# Mutations in a nanobody designed against a DUF6879 domain-containing protein

Target, a DUF6879 domain-containing protein from Nocardiopsaceae: MREYLNDDDFTALFRSYRYTAWRLETRRYYGNVGEDKQFQEWLAGKDPGVEWLRPWLGMVREELAKGKRMERVRIVDNPPSDYLRWELWATPYNLAVGEDIRYLSRDHPIVAELPDEDFWIFDSRTLARFEFDGDDVAGIWLDDTPEAVVTALAARDAAWHHALTYTDYLAARVG

Starting nanobody (numbered sequentially along the chain): DVQLQASGGGSVQAGGSLRLSCVASQNIDDFLFMGWYRQVPGSQRERVALITDSSTIYAGSVEGRFTISRDNAKNSIYLQMNNLKPEDSAVYYCRALRRKPYWGQGTQVTVSS

Co-folded model of the target and the binder:
Amino acid sequence: MREYLNDDDFTALFRSYRYTAWRLETRRYYGNVGEDKQFQEWLAGKDPGVEWLRPWLGMVREELAKGKRMERVRIVDNPPSDYLRWELWATPYNLAVGEDIRYLSRDHPIVAELPDEDFWIFDSRTLARFEFDGDDVAGIWLDDTPEAVVTALAARDAAWHHALTYTDYLAARVG
Amino acid sequence: DVQLQASGGGSVQAGGSLRLSCVASQNIDDFLFMGWYRQVPGSQRERVALITDSSTIYAGSVEGRFTISRDNAKNSIYLQMNNLKPEDSAVYYCRALRRKPYWGQGTQVTVSS
């Protein structure tokens, strides 16, 4: 049986890893991640500010100051949804504390070779896999199966190789 | 498989101190983190303190009063609890994450006014 991490355990992984944390984001929308009010305010033309993101940014700044890396690839649609436009609006704050978030079009041929699931992999060995119920995260669990870890590492290398940096992604969209 | 044995609970008056211990059944060098949770009847367990290789983290309600520490040679973590208050009364549980999460058995802390 799978044993899900509680929220505190999941957050603690980001203070526990020593070298690298890498994430694949495949969903078009994330319903229960604590941003819904701010997203709706932003959609309505209001400035939601950054208070909602400050705890994450503070923790990331502290951990990356120790020489760690934190990287993500987001699989995205063209044209961008309102939710993607929201994510793009927020990305500069993540980059400012040292995250490297890159963007890969869902139409790119390599995406057919990637798993259709979200995960974090820490230090190339600790794999945290996401389960969803619709748009909501239903649970996150650690999978130490060697085959699952190898598959995640292959996906990381393929996705990272083909993804565009934030700046390049924005430039390609404008051009 | 990891087993965690918590001990050191007891009864004290407000303002007193207690030291909890948690011993793991195996070497803790490769644990991702260890920590302490507490639970009052009818509530969910809440995290009190966490220790990693490079960080310690405390709940706001205990910061400055509680100190978590680790002794890898003894496969143990500790919680030094000073200036105890009645609201600190709870069953305290040790938690660890290695390849999956583990809980220890609880130890009761009772603080009388």

All structures and binding effects described here were computed, and none was measured.

## P101Y

P101Y was a probable large impairment relative to the starting design, which remained the parent. Pro101, in the binder's CDR3, had rested against Leu5 in the target's N-terminal loop. With tyrosine there, no reliable binding pose was found, perhaps because the site suited a compact residue better than a large aromatic one.

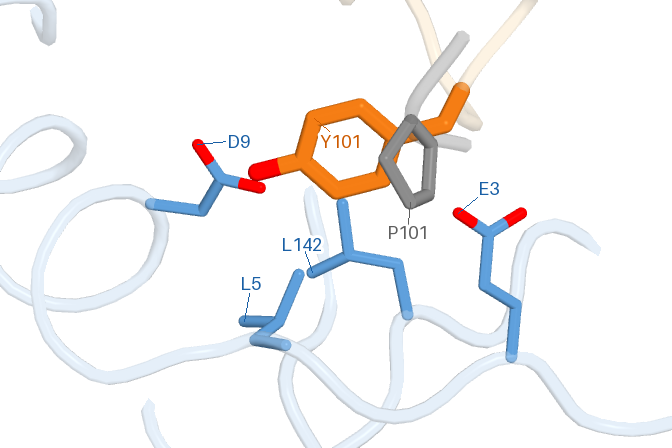
P101Y near target Glu3, Leu5, Asp9 and Leu142, with the old side chain in gray, the new one in orange and target residues in blue. The close-ups each come from a single predicted structure, whose polar contacts are dashed; some don't hold up in repeat predictions, and the text doesn't count them.

## L50F+L97S

L50F+L97S appeared to hurt predicted binding severely and was discarded. In the parent, Leu50 of CDR2 lay against target Ala12, while Leu97 of CDR3 met target Leu13 and Leu142. The mutant could not be placed with confidence. Phenylalanine may have crowded the target helix, or serine may have left the leucines uncovered; the two effects were not separable.

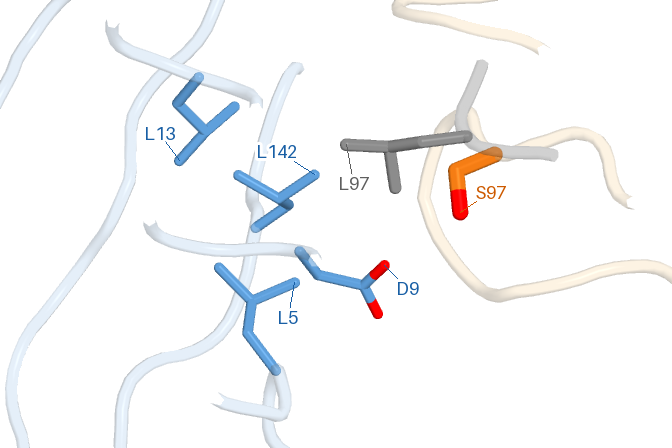
L97S near target Leu5, Asp9, Leu13 and Leu142.

## D53Q

The prediction placed D53Q about level with the parent, which was retained. In CDR2, the salt bridge from Asp53 to target Arg18 gave way to simple packing by glutamine. Binder Arg47 also lost its hold on target Asp8, and binder Ser54 its hydrogen bond to target Lys66. The tolerance suggested that a negative charge opposite Arg18 was dispensable at this position.

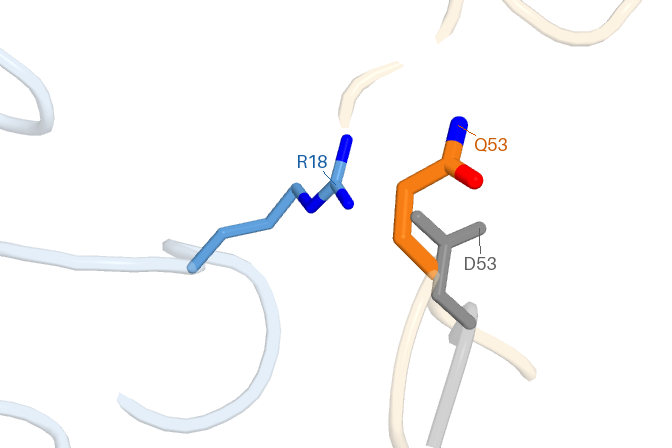
D53Q beside target Arg18.

## F33D

F33D was a probable large impairment and was not kept. Phe33, in CDR1, had covered Asp9 and Ala12 on a target helix, and the mutant had no dependable pose. Aspartate removed a broad nonpolar surface and would have brought a negative charge close to target Asp9, either of which could account for the loss.

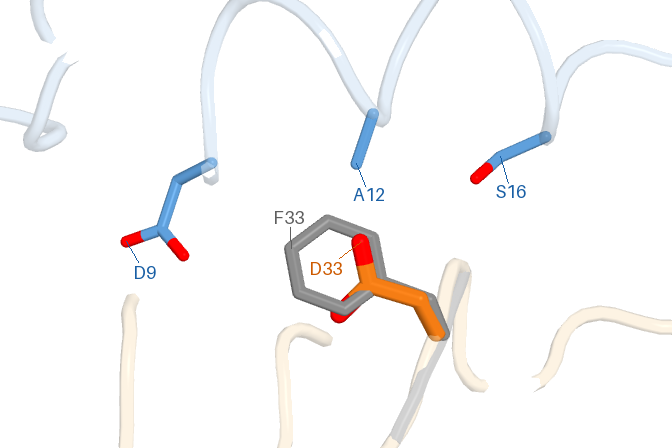
F33D laid onto the parent's pose, with target Asp9, Ala12 and Ser16.

## L97D

L97D seemed to damage predicted binding badly and was rejected. The hydrophobic contact of binder Leu97 with target Leu13 and Leu142 was lost along with any well-defined pose. Burying a carboxylate among leucines is costly, and this single mutation indicated that position 97 was sensitive without any accompanying change at position 50.

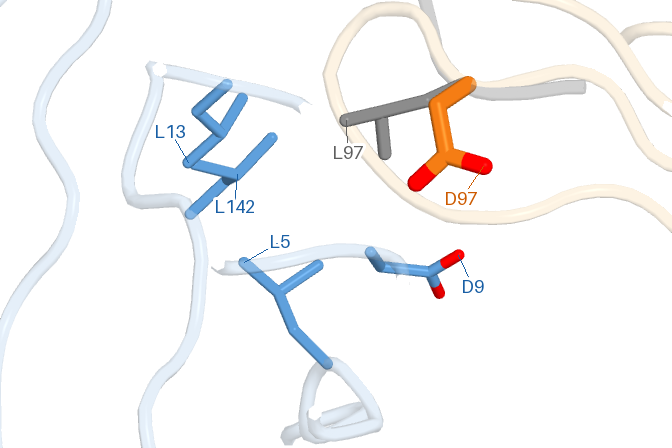
L97D superimposed on the parent's pose, with target Leu5, Asp9, Leu13 and Leu142.

## D53H

The prediction placed D53H far above the parent, and it became the new parent. In place of the salt bridge, histidine lay against target Arg18 and hydrogen-bonded to the backbone of target Ser16. Binder Leu97 gained contact with target Asp9, although hydrogen bonds from binder Leu32, Arg47 and Ser54 to target Ser16, Asp8 and Lys66, respectively, disappeared. Glutamine had also touched Arg18 without benefit, so the gain may have reflected the flat imidazole ring and its backbone hydrogen bond.

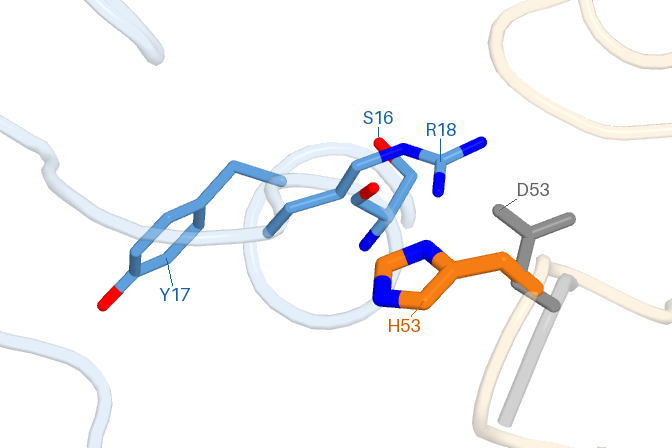
D53H with target Ser16, Tyr17 and Arg18.

## K100N

K100N was a probable impairment and was set aside. Both lysine and asparagine at this CDR3 position only grazed target Glu3, but binder Leu97 lost contact with target Leu142 in the mutant. The local contacts explained little; a small shift of the loop was one possibility.

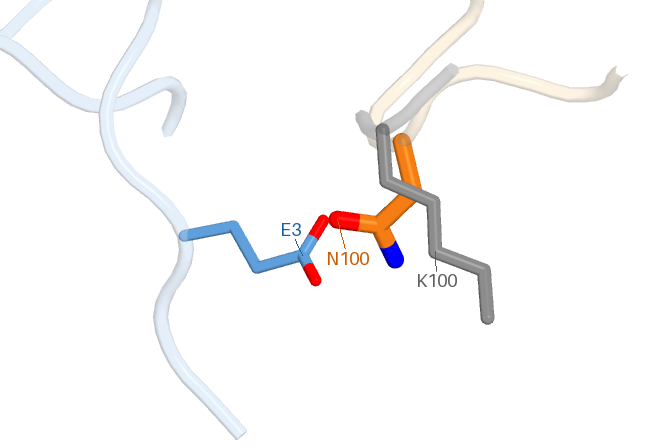
K100N near target Glu3.

## R98P+R99K

R98P+R99K appeared to hurt predicted binding greatly and was dropped. In the parent's CDR3, Arg98 had brushed target Leu142 and Asp144, and Arg99 had formed a salt bridge with Asp144. The mutant adopted a different pose, in which the Pro98 backbone hydrogen-bonded to target Arg54 and Lys99 sat near the like charge of target Arg61. Proline may have reshaped the loop, but the pair did not isolate its effect.

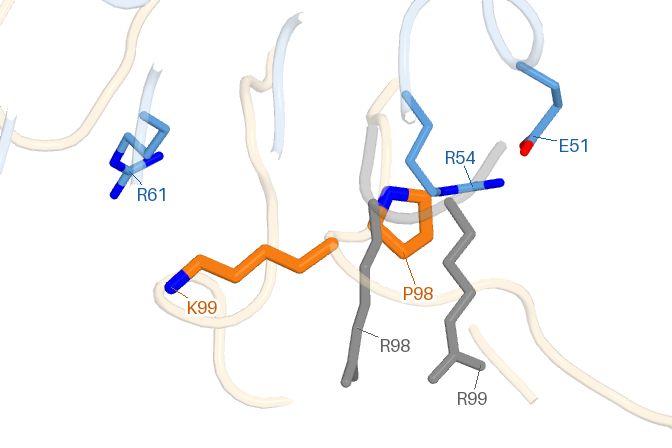
R98P+R99K with the parent laid onto the mutant's pose, showing target Glu51, Arg54 and Arg61.

## R99K

On its own, R99K was predicted to fall below the parent, though less steeply than the double mutant, and was not adopted. Lysine preserved both the packing and the salt bridge with target Asp144, while binder Leu97 drew away from target Asp9. Charge alone thus seemed insufficient, possibly because arginine's planar guanidinium engages a carboxylate with better geometry.

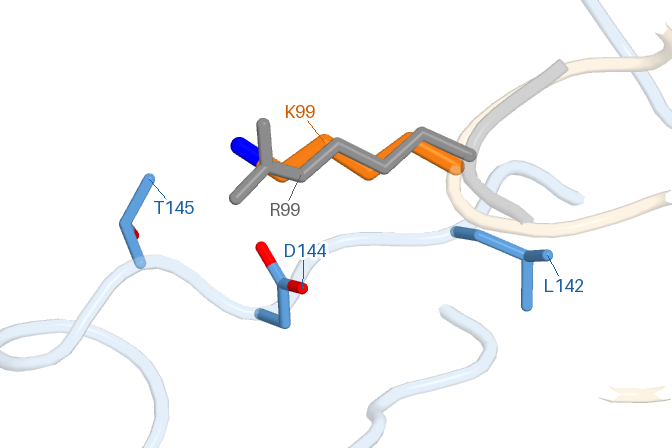
R99K with target Leu142, Asp144 and Thr145.

## L32F

L32F was a probable improvement and joined D53H in the parent. Leu32, in CDR1, had scarcely reached target Leu13, Ser16, Thr126 and Leu142. Phenylalanine settled against all of them and restored the backbone hydrogen bond to Ser16, although binder Leu97 lost contact with target Asp9. The larger ring apparently filled a partly hydrophobic space between the target's helix and strands.

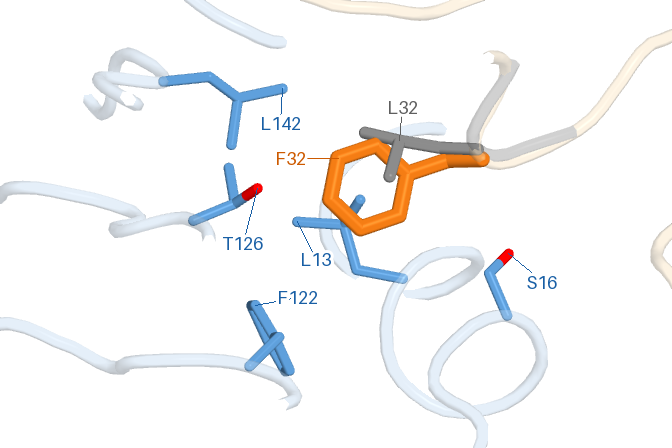
L32F among target Leu13, Ser16, Phe122, Thr126 and Leu142.

## R95Y

R95Y seemed to weaken predicted binding and was discarded. Arg95 of CDR3 had formed a salt bridge with target Asp9. Tyrosine instead leaned on Asp9 and hydrogen-bonded to it, and framework Tyr37 gained a hydrogen bond to the same residue. In CDR2, the hydrogen bonds from the Ser54 backbone to target Lys66 and from Ser55 to target Glu63 were lost. Neutral donors appeared to be poor substitutes for a positive charge at this acidic site.

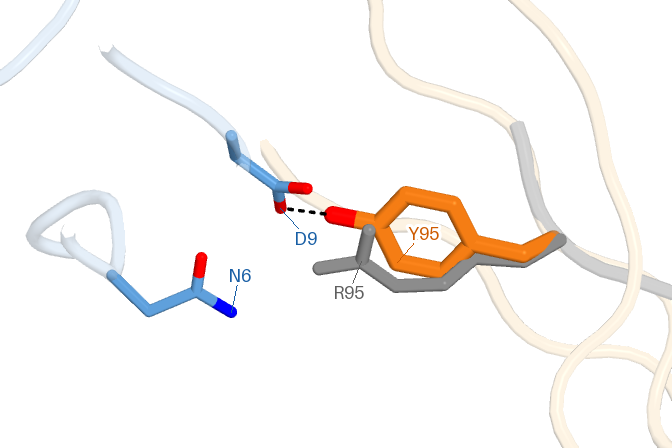
R95Y with target Asn6 and Asp9.

## L97G

The prediction put L97G far below the parent, so Leu97 stayed. That binder side chain now lay against target Leu5 and Leu142, and removing it left no credible pose. Since glycine introduced no charge, the result pointed to a need for the nonpolar side chain itself, although added loop flexibility could have contributed.

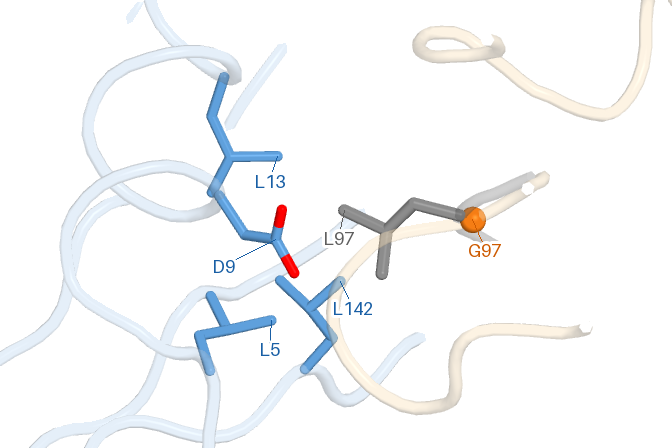
L97G overlaid on the parent's pose, with target Leu5, Asp9, Leu13 and Leu142.

## S54Q+I57W

S54Q+I57W was a probable large impairment and was not carried forward. In the parent's CDR2, the Ser54 backbone hydrogen-bonded to target Lys66, and Ile57 lay along target Arg15. The mutant's placement was uncertain. Both mutations added bulk, which this loop may have lacked room for, but neither was tested alone.

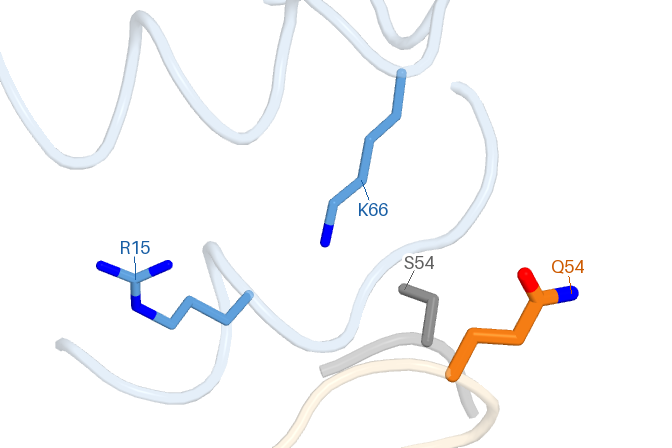
S54Q laid onto the parent's pose, with target Arg15 and Lys66.

## F33W

F33W appeared to hurt predicted binding severely and was rejected. Tryptophan kept the contacts of Phe33 with target Asp9 and Ala12 and added a hydrogen bond to the Asp9 backbone. In CDR3, Leu97 shifted from target Leu5 to Leu13, and Lys100 gained a salt bridge with target Glu3 as Pro101 lost contact with it. These exchanges did not explain so large a decline. Together with F33D, the result suggested a close fit to phenylalanine in both size and polarity.

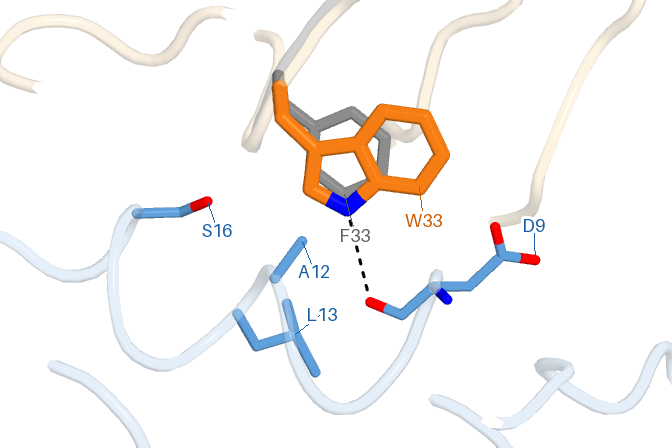
F33W with target Asp9, Ala12, Leu13 and Ser16.

## K100N+P101S

The prediction placed K100N+P101S above the parent, and both mutations were kept. Binder Lys100 and Pro101 had each rested against target Glu3. Asn100 only skimmed target Met1 and Glu3, but Ser101 hydrogen-bonded to Glu3 through both backbone and side chain, and binder Arg95 gained a salt bridge to it. Serine offers an amide NH and a hydroxyl that proline lacks, without tyrosine's bulk. It was the likelier source of the gain, since K100N alone had been unfavorable in an earlier parent, but P101S was never tested separately.

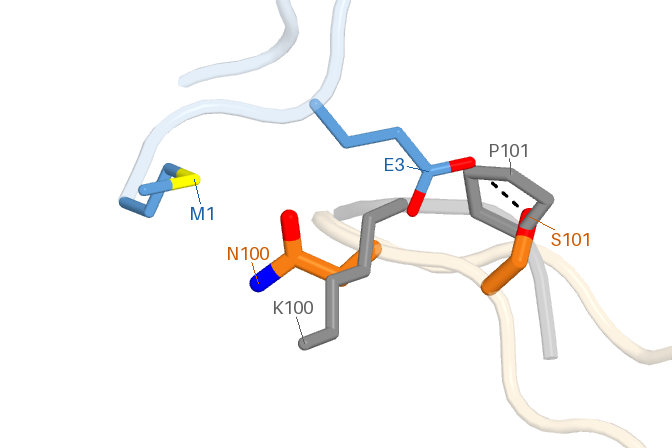
K100N+P101S with target Met1 and Glu3.

## S55N+S101Y

S55N+S101Y was a probable large impairment, leaving the parent unchanged. In CDR2, Asn55 retained serine's contacts with target Arg15, Glu63 and Lys66 and added a hydrogen bond to the Arg15 backbone. Tyr101 kept the backbone hydrogen bond to target Glu3 but lost the side-chain one, instead lying across target Glu3, Leu5 and Asp9 and hydrogen-bonding to Asp9.

Elsewhere, binder Arg47 traded contact with target Asp8 for a salt bridge to Asp9, while binder Thr52 lost its packing against target Arg15, and Ser54 its backbone hydrogen bond to target Lys66. The added contacts brought no predicted benefit. The earlier P101Y result cast suspicion on tyrosine, although a contribution from S55N could not be excluded.

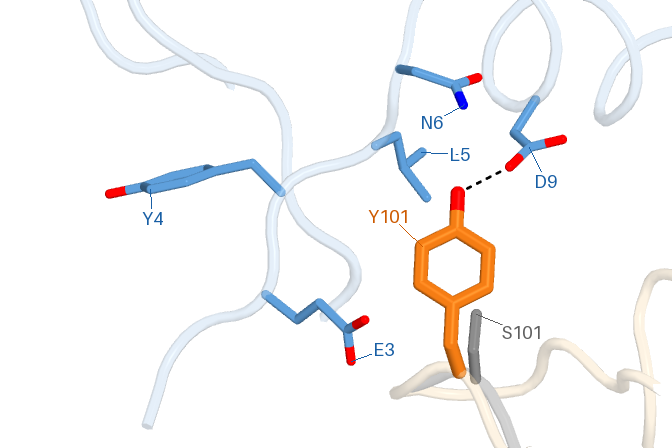
S101Y with target Glu3, Tyr4, Leu5, Asn6 and Asp9.

## F33L+L97F

F33L+L97F seemed to harm predicted binding greatly and was discarded. Binder Phe33 had covered target Asp9 and Ala12, and binder Leu97 had touched target Leu142. Exchanging the two side chains preserved overall hydrophobicity, yet no convincing pose emerged. Shape therefore appeared to matter at one or both positions.

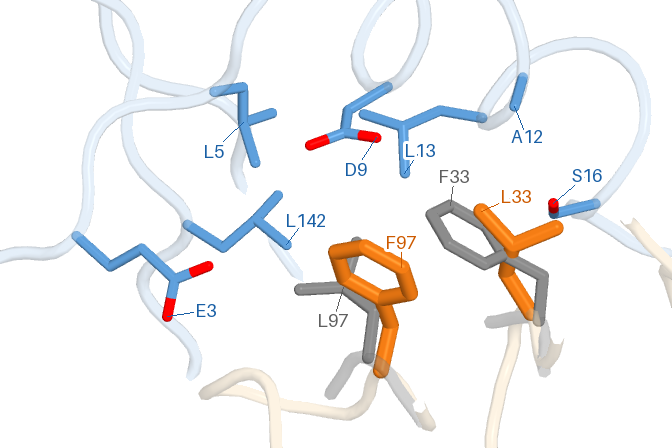
F33L+L97F superimposed on the parent's pose, with target Glu3, Leu5, Asp9, Ala12, Leu13, Ser16 and Leu142.

## Final design and preferences of the target

The best design carried L32F+D53H+K100N+P101S. Its predicted binding was far better than that of the starting nanobody, and its interface was modelled with confidence.

Final nanobody: DVQLQASGGGSVQAGGSLRLSCVASQNIDDFFFMGWYRQVPGSQRERVALITHSSTIYAGSVEGRFTISRDNAKNSIYLQMNNLKPEDSAVYYCRALRRNSYWGQGTQVTVSS

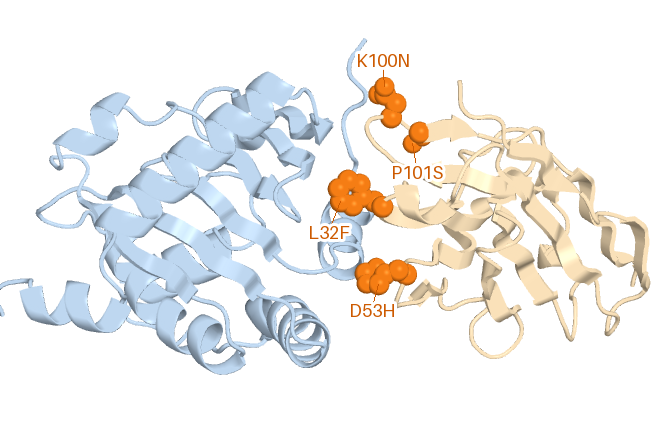
The final complex, with the target in pale blue, the binder in pale orange and the side chains that differ from the start as orange spheres.

The predictions favored a closely fitted hydrophobic center. Binder Phe32 filled the space bounded by target Leu13, Ser16, Phe122, Thr126 and Leu142, Phe33 covered target Asp9 and Ala12, and Leu97 met target Leu142. Enlarging the side chain helped at position 32, whereas every mutant altering position 33 or 97 fared far worse.

Opposite the target's acidic residues, the predictions favored arginine in CDR3: Arg95 for Glu3 and Asp9, and Arg99 for Asp144. A small hydrogen-bond donor, Ser101, suited target Glu3 when accompanied by Asn100.

At target Arg18, histidine was preferred to aspartate or glutamine at binder position 53, and binder Asp29 supplied a salt bridge in the final model. The rest of CDR2 kept its original side chains, with Thr52 and Ile57 against target Arg15, Ser54 hydrogen-bonded to target Lys66, and Ser55 to target Glu63 and Lys66.

The predictions argued against replacing binder Phe33, Leu97, Arg95 or Arg99, and against tyrosine at position 101. Proline at position 98 and added bulk at positions 50, 54, 55 and 57 were disfavored with less certainty, having been tested only alongside other mutations.